User: The target is the pilus assembly protein TadE from Allocatelliglobosispora scoriae.

Target sequence: MMLLMFGLTSVVAVTRQLRCLDAARDVALAVARGEDPPTLPAGSSVRISRDGDQVVAVVSAAVSLPGGRLPELTVTARATAAVEVSDSGRGSST

Starting nanobody, numbered sequentially along the chain: QVQLQESGGGLVQAGGSLRLSCAASGNTSRTKLMGWYRQAPGKEREFVAAISSSGSTLYADSVKGRFTISRDNAKNTVYLQMNSLKPEDTAVYYCASNLFEYWGQGTQVTVSS

The predicted pose of the binder on its target:
């Protein structure tokens, strides 16, 4: 019984991390292209910034650990995407 | 080619509410993703909220549950309803199209304690 609950909790945690990574990637791409962003998972947070010609998206979500006495596990994923709308140098060659 | 006009800023007491508006004009084909950033004195500009033309929304953690972004596609206008305002929300709020390409002039929001 306890091993099954531990295994299910681990699967939930890994699934949450993968969803955060996918969300960060999708948000960064959508923002960089001016397209529709994805719906974020419930309880997740996002930070969006620009670093040079790149959009940086960081998505975080809390995962409650069994027992309730430990700090919540926070899963975080970061992704970047190049800003397409700031293209300045096409056809410049010698 | 997109012109963004913010309105609705002002002075409000902590716990109060404000509603910001941003009207887009010009070539609105580049307004599919619109949103708000803010910049407090001495701090970097930070993301607040965004909404797509299909209604998909994103919120920064610091404003989730207190701010609501909405959109009227017929008017090309985006709204930010700010509730339960805190002194930390004091900043110049900028409307943005495609989040980093077209910006408005900004509207001051000041939350007093």
């Amino acid at each position: 019984m306890m091993l099954l609950m531990f295994g299910l909790t681990s699967v939930v945690a890994v699934t949450r991390q993968l969803r955060c990574l996918d969300a960060a990637r999708d948000v960064a791409l959508a923002v960089a292209r001016g397209e529709d962003p994805p719906t974020l998972p419930a309880g997740s947070s996002v930070r969006i910034s620009r670093d040079g010609d790149q959009v940086v998206a960081v998505v975080s979500a809390a995962v409650s650990l069994p027992g309730g006495r430990l700090p919540e596990l926070t899963v975080t994923a970061r992704a970047t995407a190049a800003v397409e709308v700031s293209d300045s140098g096409r056809g410049s060659s010698t | 080619q997109v012109q963004l006009q913010e309105s609705g800023g002002g002075l409000v007491q902590a716990g109060g509410s404000l509603r910001l508006s941003c009207a887009a004009s010009g070539n609105t084909s580049r307004t599919k993703l619109m949103g708000w950033y803010r910049q407090a004195p001495g701090k970097e500009r930070e993301f607040v909220a965004a909404i797509s033309s299909s209604g998909s929304t994103l919120y920064a953690d610091s404003v989730k549950g207190r701010f609501t972004i909405s959109r009227d596609n017929a008017k090309n206008t985006v709204y930010l309803q700010m509730n339960s305002l805190k002194p930390e929300d004091t900043a110049v709020y900028y409307c943005a199209s495609n989040l980093f390409e077209y910006w408005g002039q900004g509207t001051q929001v000041t939350v007093s304690s």

All structures and effects discussed here are computed predictions, not measurements.

What is the predicted net effect on binding of L33Y/S56G/Y102K?

Reply: A predicted net gain. In the binder's CDR1, Leu33 lies against target Val31 and Pro37. Tyr33 keeps Val31, trades Pro37 for Gly34 and Glu35, and hydrogen-bonds to the Glu35 backbone. In CDR2, Gly56 replaces serine's Pro37 contact with a backbone hydrogen bond to target Asp36. Position 102 in CDR3 has no lasting contact either way.

Binder Tyr37 also gains a hydrogen bond to the target's Ile48 backbone, while binder Phe100 leaves Ser49, Arg50 and Val55. The new hydrogen bonds plausibly help, though no mutation is isolated. This becomes the parent sequence.

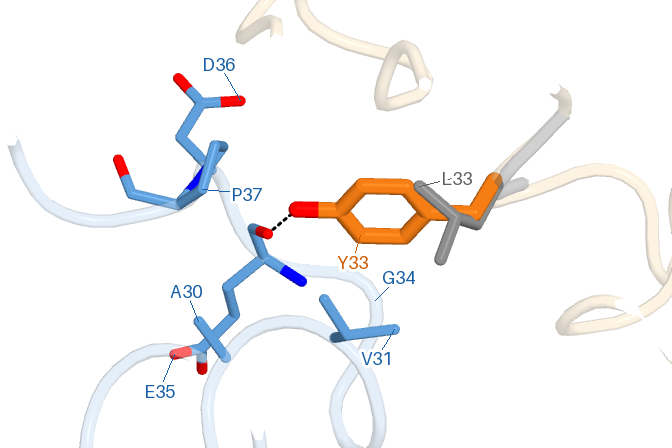
L33Y near target Val31, Gly34 and Glu35, overlaid on the new pose, with the old side chain gray, the new one orange and target residues blue. Here and below, any dashes link polar atoms that lie close in one sampled model; the text follows the consensus of the predictions, so the two can differ.

User: With S52I/G56D/L58Q, is the binder predicted to become less sticky?

Reply: Yes, far less sticky in the model, with no reliable placement on the target. In the parent's CDR2, Ser52 and Gly56 hydrogen-bond to target Asp36, and Leu58 rests on Pro37 and Ile48. Isoleucine lacks serine's hydroxyl, aspartate may repel Asp36, and glutamine brings a polar group to a greasy patch.

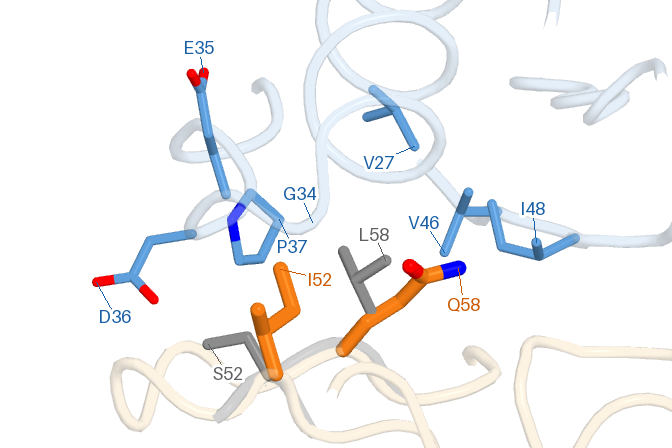
L58Q and S52I placed on the parent's pose, near target Asp36, Pro37 and Ile48.

User: Does S52G/S53L/N98R enhance predicted binding?

Reply: No, it reduces predicted binding. Binder Gly52 loses serine's hydrogen bond to target Asp36, although the binder backbone at 53 and 54 now bonds there. In CDR3, Asn98's backbone bond to target Arg50 gives way to Arg98 bonding with the Ala32 and Arg33 backbone. Binder Tyr33 and Tyr37 lose their hydrogen bonds too, and the replacements apparently fail to compensate.

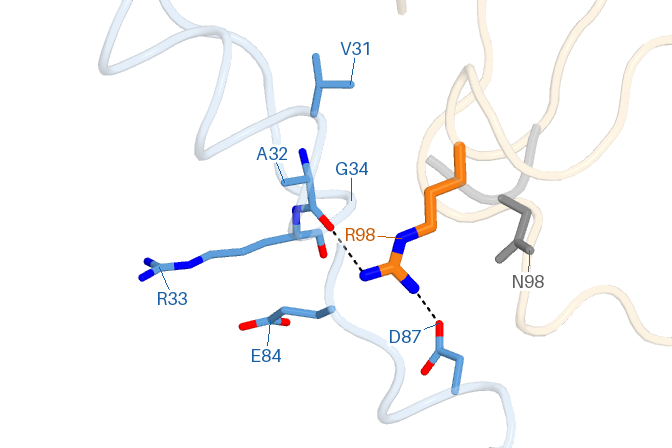
N98R overlaid on the new pose, near target Ala32 and Arg33.

User: Claim: G56L/L58E is a better predicted binder than the parent sequence. Agree or disagree?

Reply: Disagree; it is predicted to bind far worse, and no dependable complex emerges. Leucine at binder position 56 may crowd the backbone's close approach to target Asp36. Glu58 would put a charge against nonpolar target Pro37 and Ile48, where leucine needs no water or countercharge.

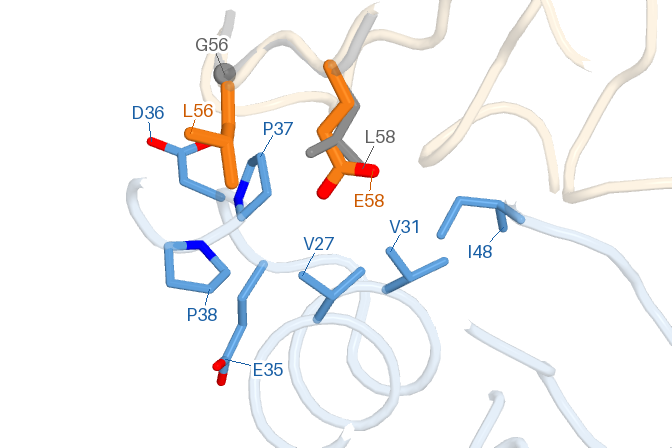
L58E and G56L placed on the parent's pose, near target Asp36, Pro37 and Ile48.

User: I'm tempted to drop Y33F/F100Y from the panel. Would that mean missing a better predicted binder?

Reply: No, drop it; predicted binding declines. Binder Phe33 still meets target Val31 and Gly34 but, without a hydroxyl, loses the Glu35 bond. Binder Tyr100 leaves Phe100's seat on Val31 and Ile48 and only grazes Arg50, to which binder Asn98 no longer bonds. A hydroxyl seems useful at 33 and unwelcome at 100, though the effects cannot be separated.

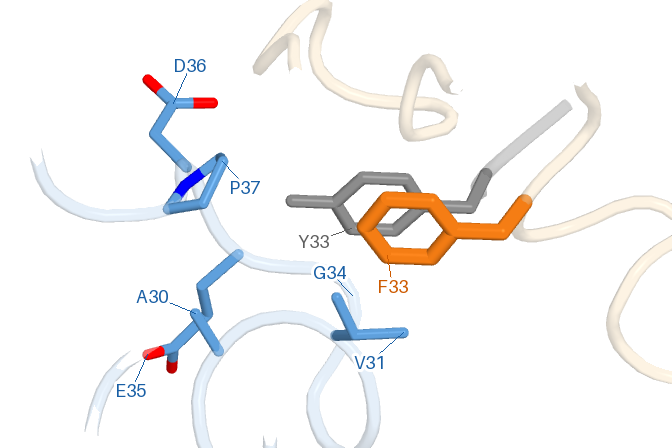
Y33F beside target Val31, Gly34 and Glu35.

User: Compared with the parent sequence, has R30Y/G55E/T57N improved predicted binding?

Reply: No, predicted binding has declined. Binder Arg30 in CDR1 forms a salt bridge with target Asp87, whereas neutral Tyr30 finds no stable partner, and the binder shifts position. Binder residues 55 and 57 only brush target Asp36 and Pro37, before and after. The lost charge pair is a plausible cause, as is placing Glu55 near another acid.

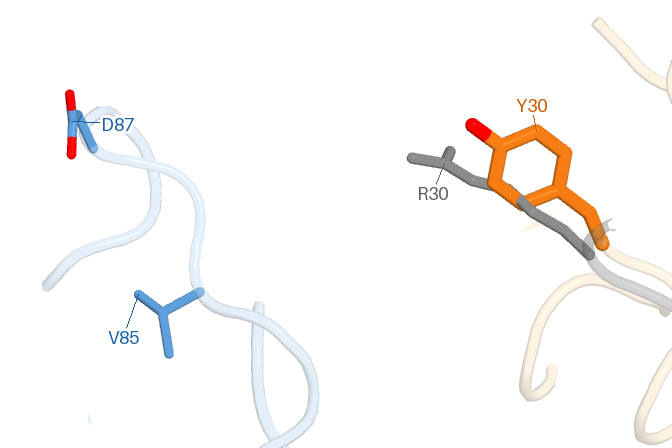
R30Y near target Val85 and Asp87.

User: What is the predicted net effect of Y33R/S54N/G56P?

Reply: A large predicted loss, with no trustworthy binding orientation. All three binder positions hydrogen-bond in the parent: Tyr33 to target Glu35, and Ser54 and Gly56 to Asp36. Arginine gives up the ring lying on target Val31 and Gly34, while proline stiffens CDR2 and has no backbone NH to donate. Either could explain the loss, and Asn54's share is unknown.

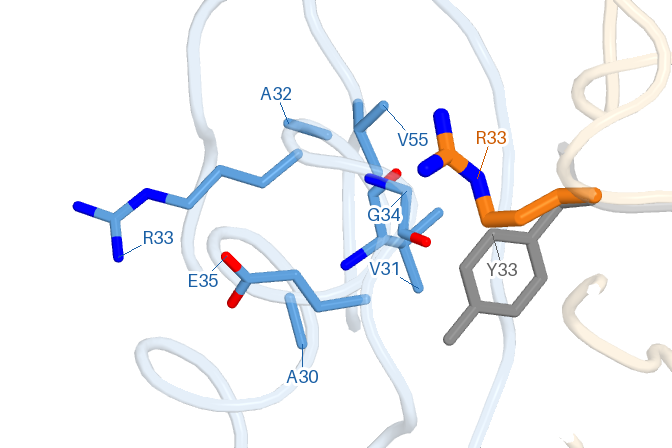
Y33R placed on the parent's pose, near target Val31, Gly34 and Glu35.

User: Does R30K/G55I/F100G make the modelled binder less sticky?

Reply: Yes, much less sticky in the prediction, which cannot place it convincingly. Gly100 removes the binder ring covering target Val31 and Ile48. Ile55 adds bulk to a CDR2 turn near target Asp36 that may need glycine's flexibility. Lys30 keeps the charge that pairs with target Asp87, making it the mildest change chemically.

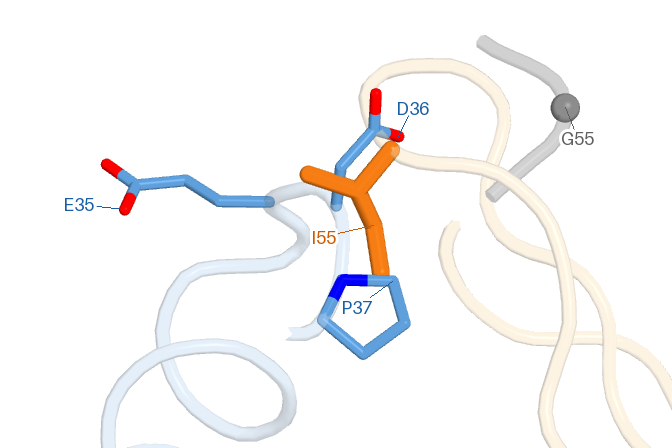
G55I placed on the parent's pose, near target Glu35, Asp36 and Pro37.

User: Does T31N/S54G enhance predicted binding?

Reply: Yes, it enhances predicted binding. Binder position 31 has no consistent target contact with either residue, and Gly54 gives up serine's hydrogen bond to target Asp36, barely reaching it. The contacts do not explain the gain, though glycine might ease the CDR2 turn. This mutant is the new parent sequence.

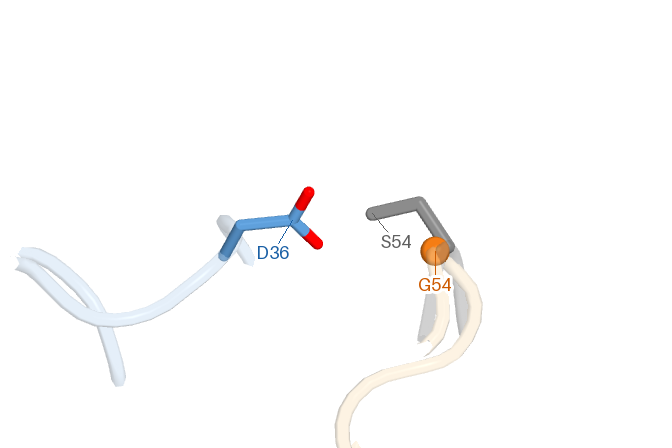
S54G beside target Asp36.

User: Claim: L58K/F100L is predicted to bind better than the parent sequence. Agree or disagree?

Reply: Disagree; predicted binding is far worse, and the docking is unreliable. Binder Leu58 now covers target Pro37, Val46 and Ile48, a nonpolar patch unlikely to welcome lysine's charge. Leu100 stays hydrophobic but lacks the flat ring that binder Phe100 lays on Val31 and Ile48.

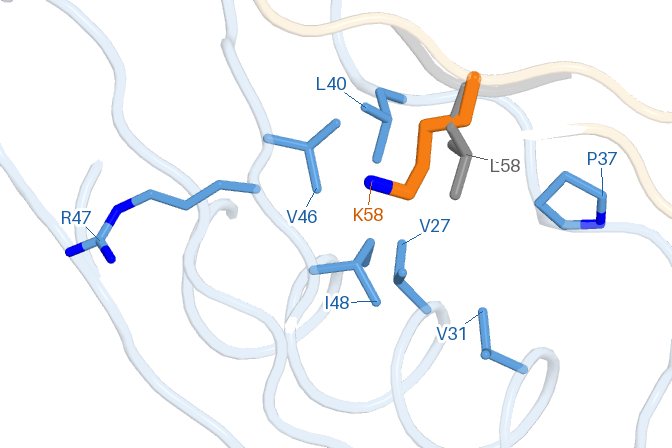
L58K placed on the parent's pose, near target Pro37, Val46 and Ile48.

User: Would dropping G54Y/F100V mean missing a better predicted binder?

Reply: No, drop it; predicted binding falls sharply. Binder Tyr54 gains contact with target Asp36, but Val100 loses Val31 and Ile48 and only skims Arg50. The binder shifts, and its Asn98 and Leu99 both lose their backbone bonds to Arg50. Valine may be too short to anchor CDR3, or tyrosine's bulk may displace the binder.

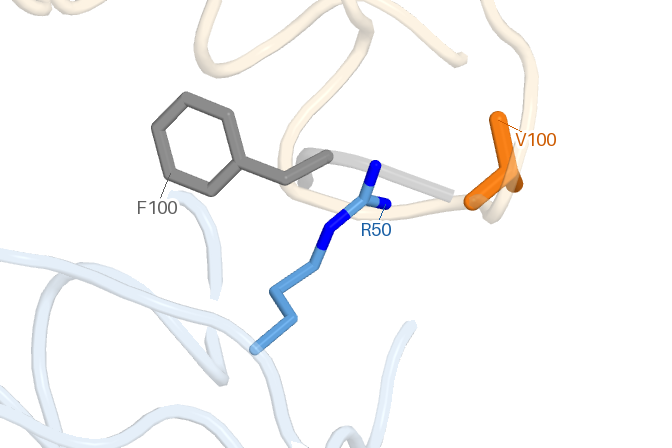
F100V overlaid on the new pose, beside target Arg50.

User: Against the parent sequence, has T57V/N98D/F100H improved predicted binding?

Reply: No, predicted binding has declined. Binder Val57 grazes target Pro37 just as threonine does, and Asp98 keeps the backbone bond to Arg50. The clearest change is binder His100, which lies on Ser49 and Arg50 instead of Val31 and Ile48, perhaps because its ring is more polar. Binder Leu99's bond to Arg50 disappears, as does the packing of Tyr37 on target Ile48 and Leu58 on Val46.

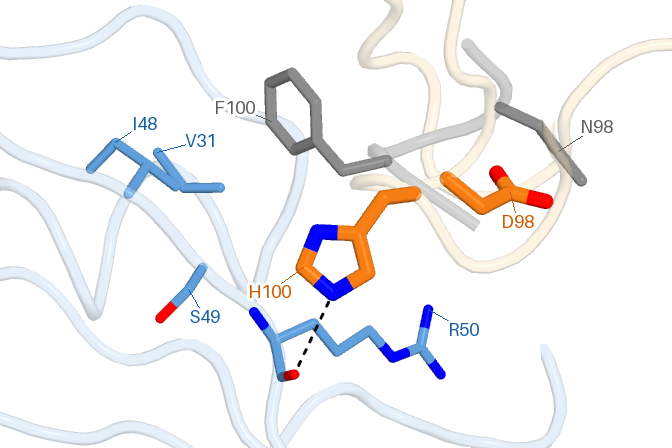
F100H and N98D near target Val31, Ile48, Ser49 and Arg50.

User: What is the predicted net effect of L99T/E101A/K102Y?

Reply: A predicted net gain. In CDR3, Thr99 keeps leucine's backbone bond to target Arg50 but packs against Val31 instead of Val83, while binder Phe100 releases Val31 and holds Ile48. Ala101 largely gives up glutamate's contact with Arg50, and the restored Tyr102 just brushes target Arg90. Smaller side chains may let the loop settle better, but the contacts offer no clear explanation. This becomes the parent sequence.

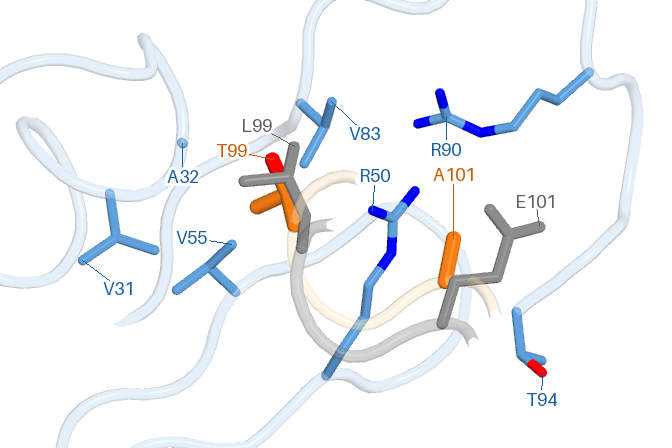
L99T and E101A near target Val31, Arg50 and Val83.

User: With F100L/A101H, does the binder become less sticky in the model?

Reply: Yes, it is predicted to be far less sticky. Binder Leu100 moves off target Ile48 onto Ser49 and Arg50, and Asn98 loses its backbone bond to Arg50. His101, like alanine, hardly meets Arg50. This suggests that hydrophobicity alone is insufficient at 100, although histidine may contribute to the loss.

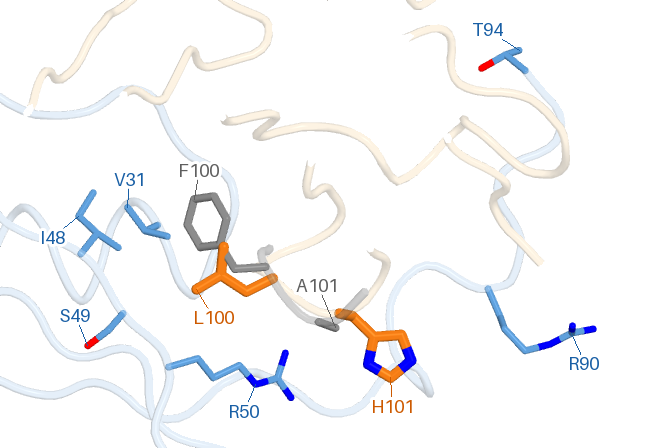
F100L and A101H near target Ile48, Ser49 and Arg50.

User: Does G54A/Y102T enhance predicted binding?

Reply: No, it reduces predicted binding. Binder Ala54 only grazes target Asp36, as glycine does, and Thr102 loses tyrosine's faint contact with target Arg90. Such small contact changes explain little. A preference for glycine in the CDR2 turn would fit the other mutants at 54, but none changes that position alone.

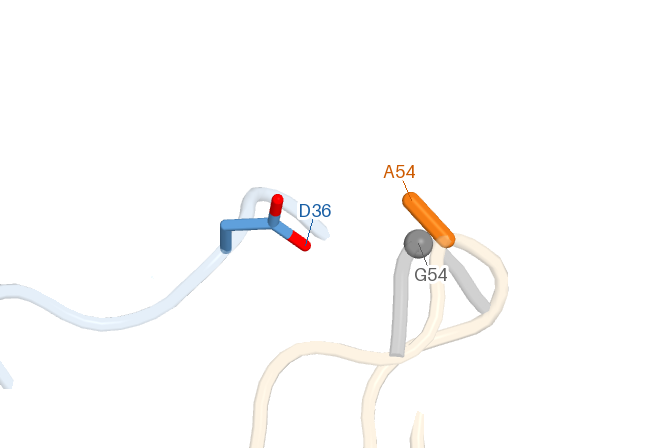
G54A beside target Asp36.

User: Claim: S53P/F100Y is a better predicted binder than the parent sequence. Agree or disagree?

Reply: Disagree; it is predicted to bind far worse. Binder Pro53 sits more closely on target Gly34 than serine does, and Tyr100 keeps Ile48. However, the binder shifts, its Lys32 loses Gly34, and its Leu58 loses Val46 and Ile48. Proline's rigidity or tyrosine's hydroxyl could be pushing it out of position.

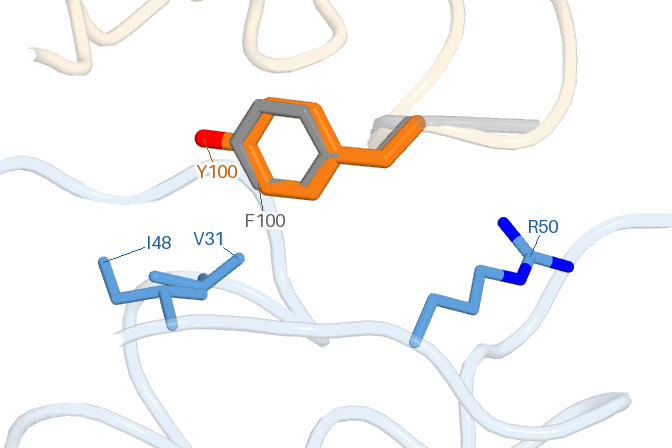
F100Y near target Val31, Ile48 and Arg50.

User: Which design comes out best, and what does this target want?

Reply: The best is the L99T/E101A/K102Y mutant, which is predicted to bind far better than the start and has a confidently modelled interface. Overall it carries T31N/L33Y/S54G/S56G/L99T/E101A.

Final sequence: QVQLQESGGGLVQAGGSLRLSCAASGNTSRNKYMGWYRQAPGKEREFVAAISSGGGTLYADSVKGRFTISRDNAKNTVYLQMNSLKPEDTAVYYCASNTFAYWGQGTQVTVSS

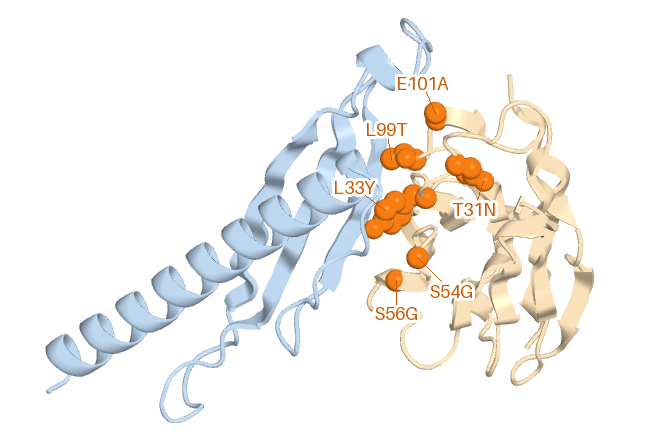
The final complex, with the target pale blue, the binder pale orange and side chains that differ from the start as orange spheres.

The predictions favor hydrophobic cover for target Pro37, Val46 and Ile48, supplied by binder Leu58, Phe100 and framework Phe47 and Tyr37, the last also bonding to the Ile48 backbone. At the target's Gly34–Asp36 loop, they favor a ring with a hydroxyl at binder position 33, serine at 52 to bond with Asp36, and glycines at 54 to 56. Binder Asn98 and Thr99 hold target Arg50 through backbone hydrogen bonds, with Thr99 also covering Val31.

The predictions disfavor polar or charged residues at binder position 58, bulk or proline in the CDR2 turn, and every tested replacement of Phe100. Because the mutations always come in groups, these preferences are inferences, best supported where several mutants agree, as at 58 and 100.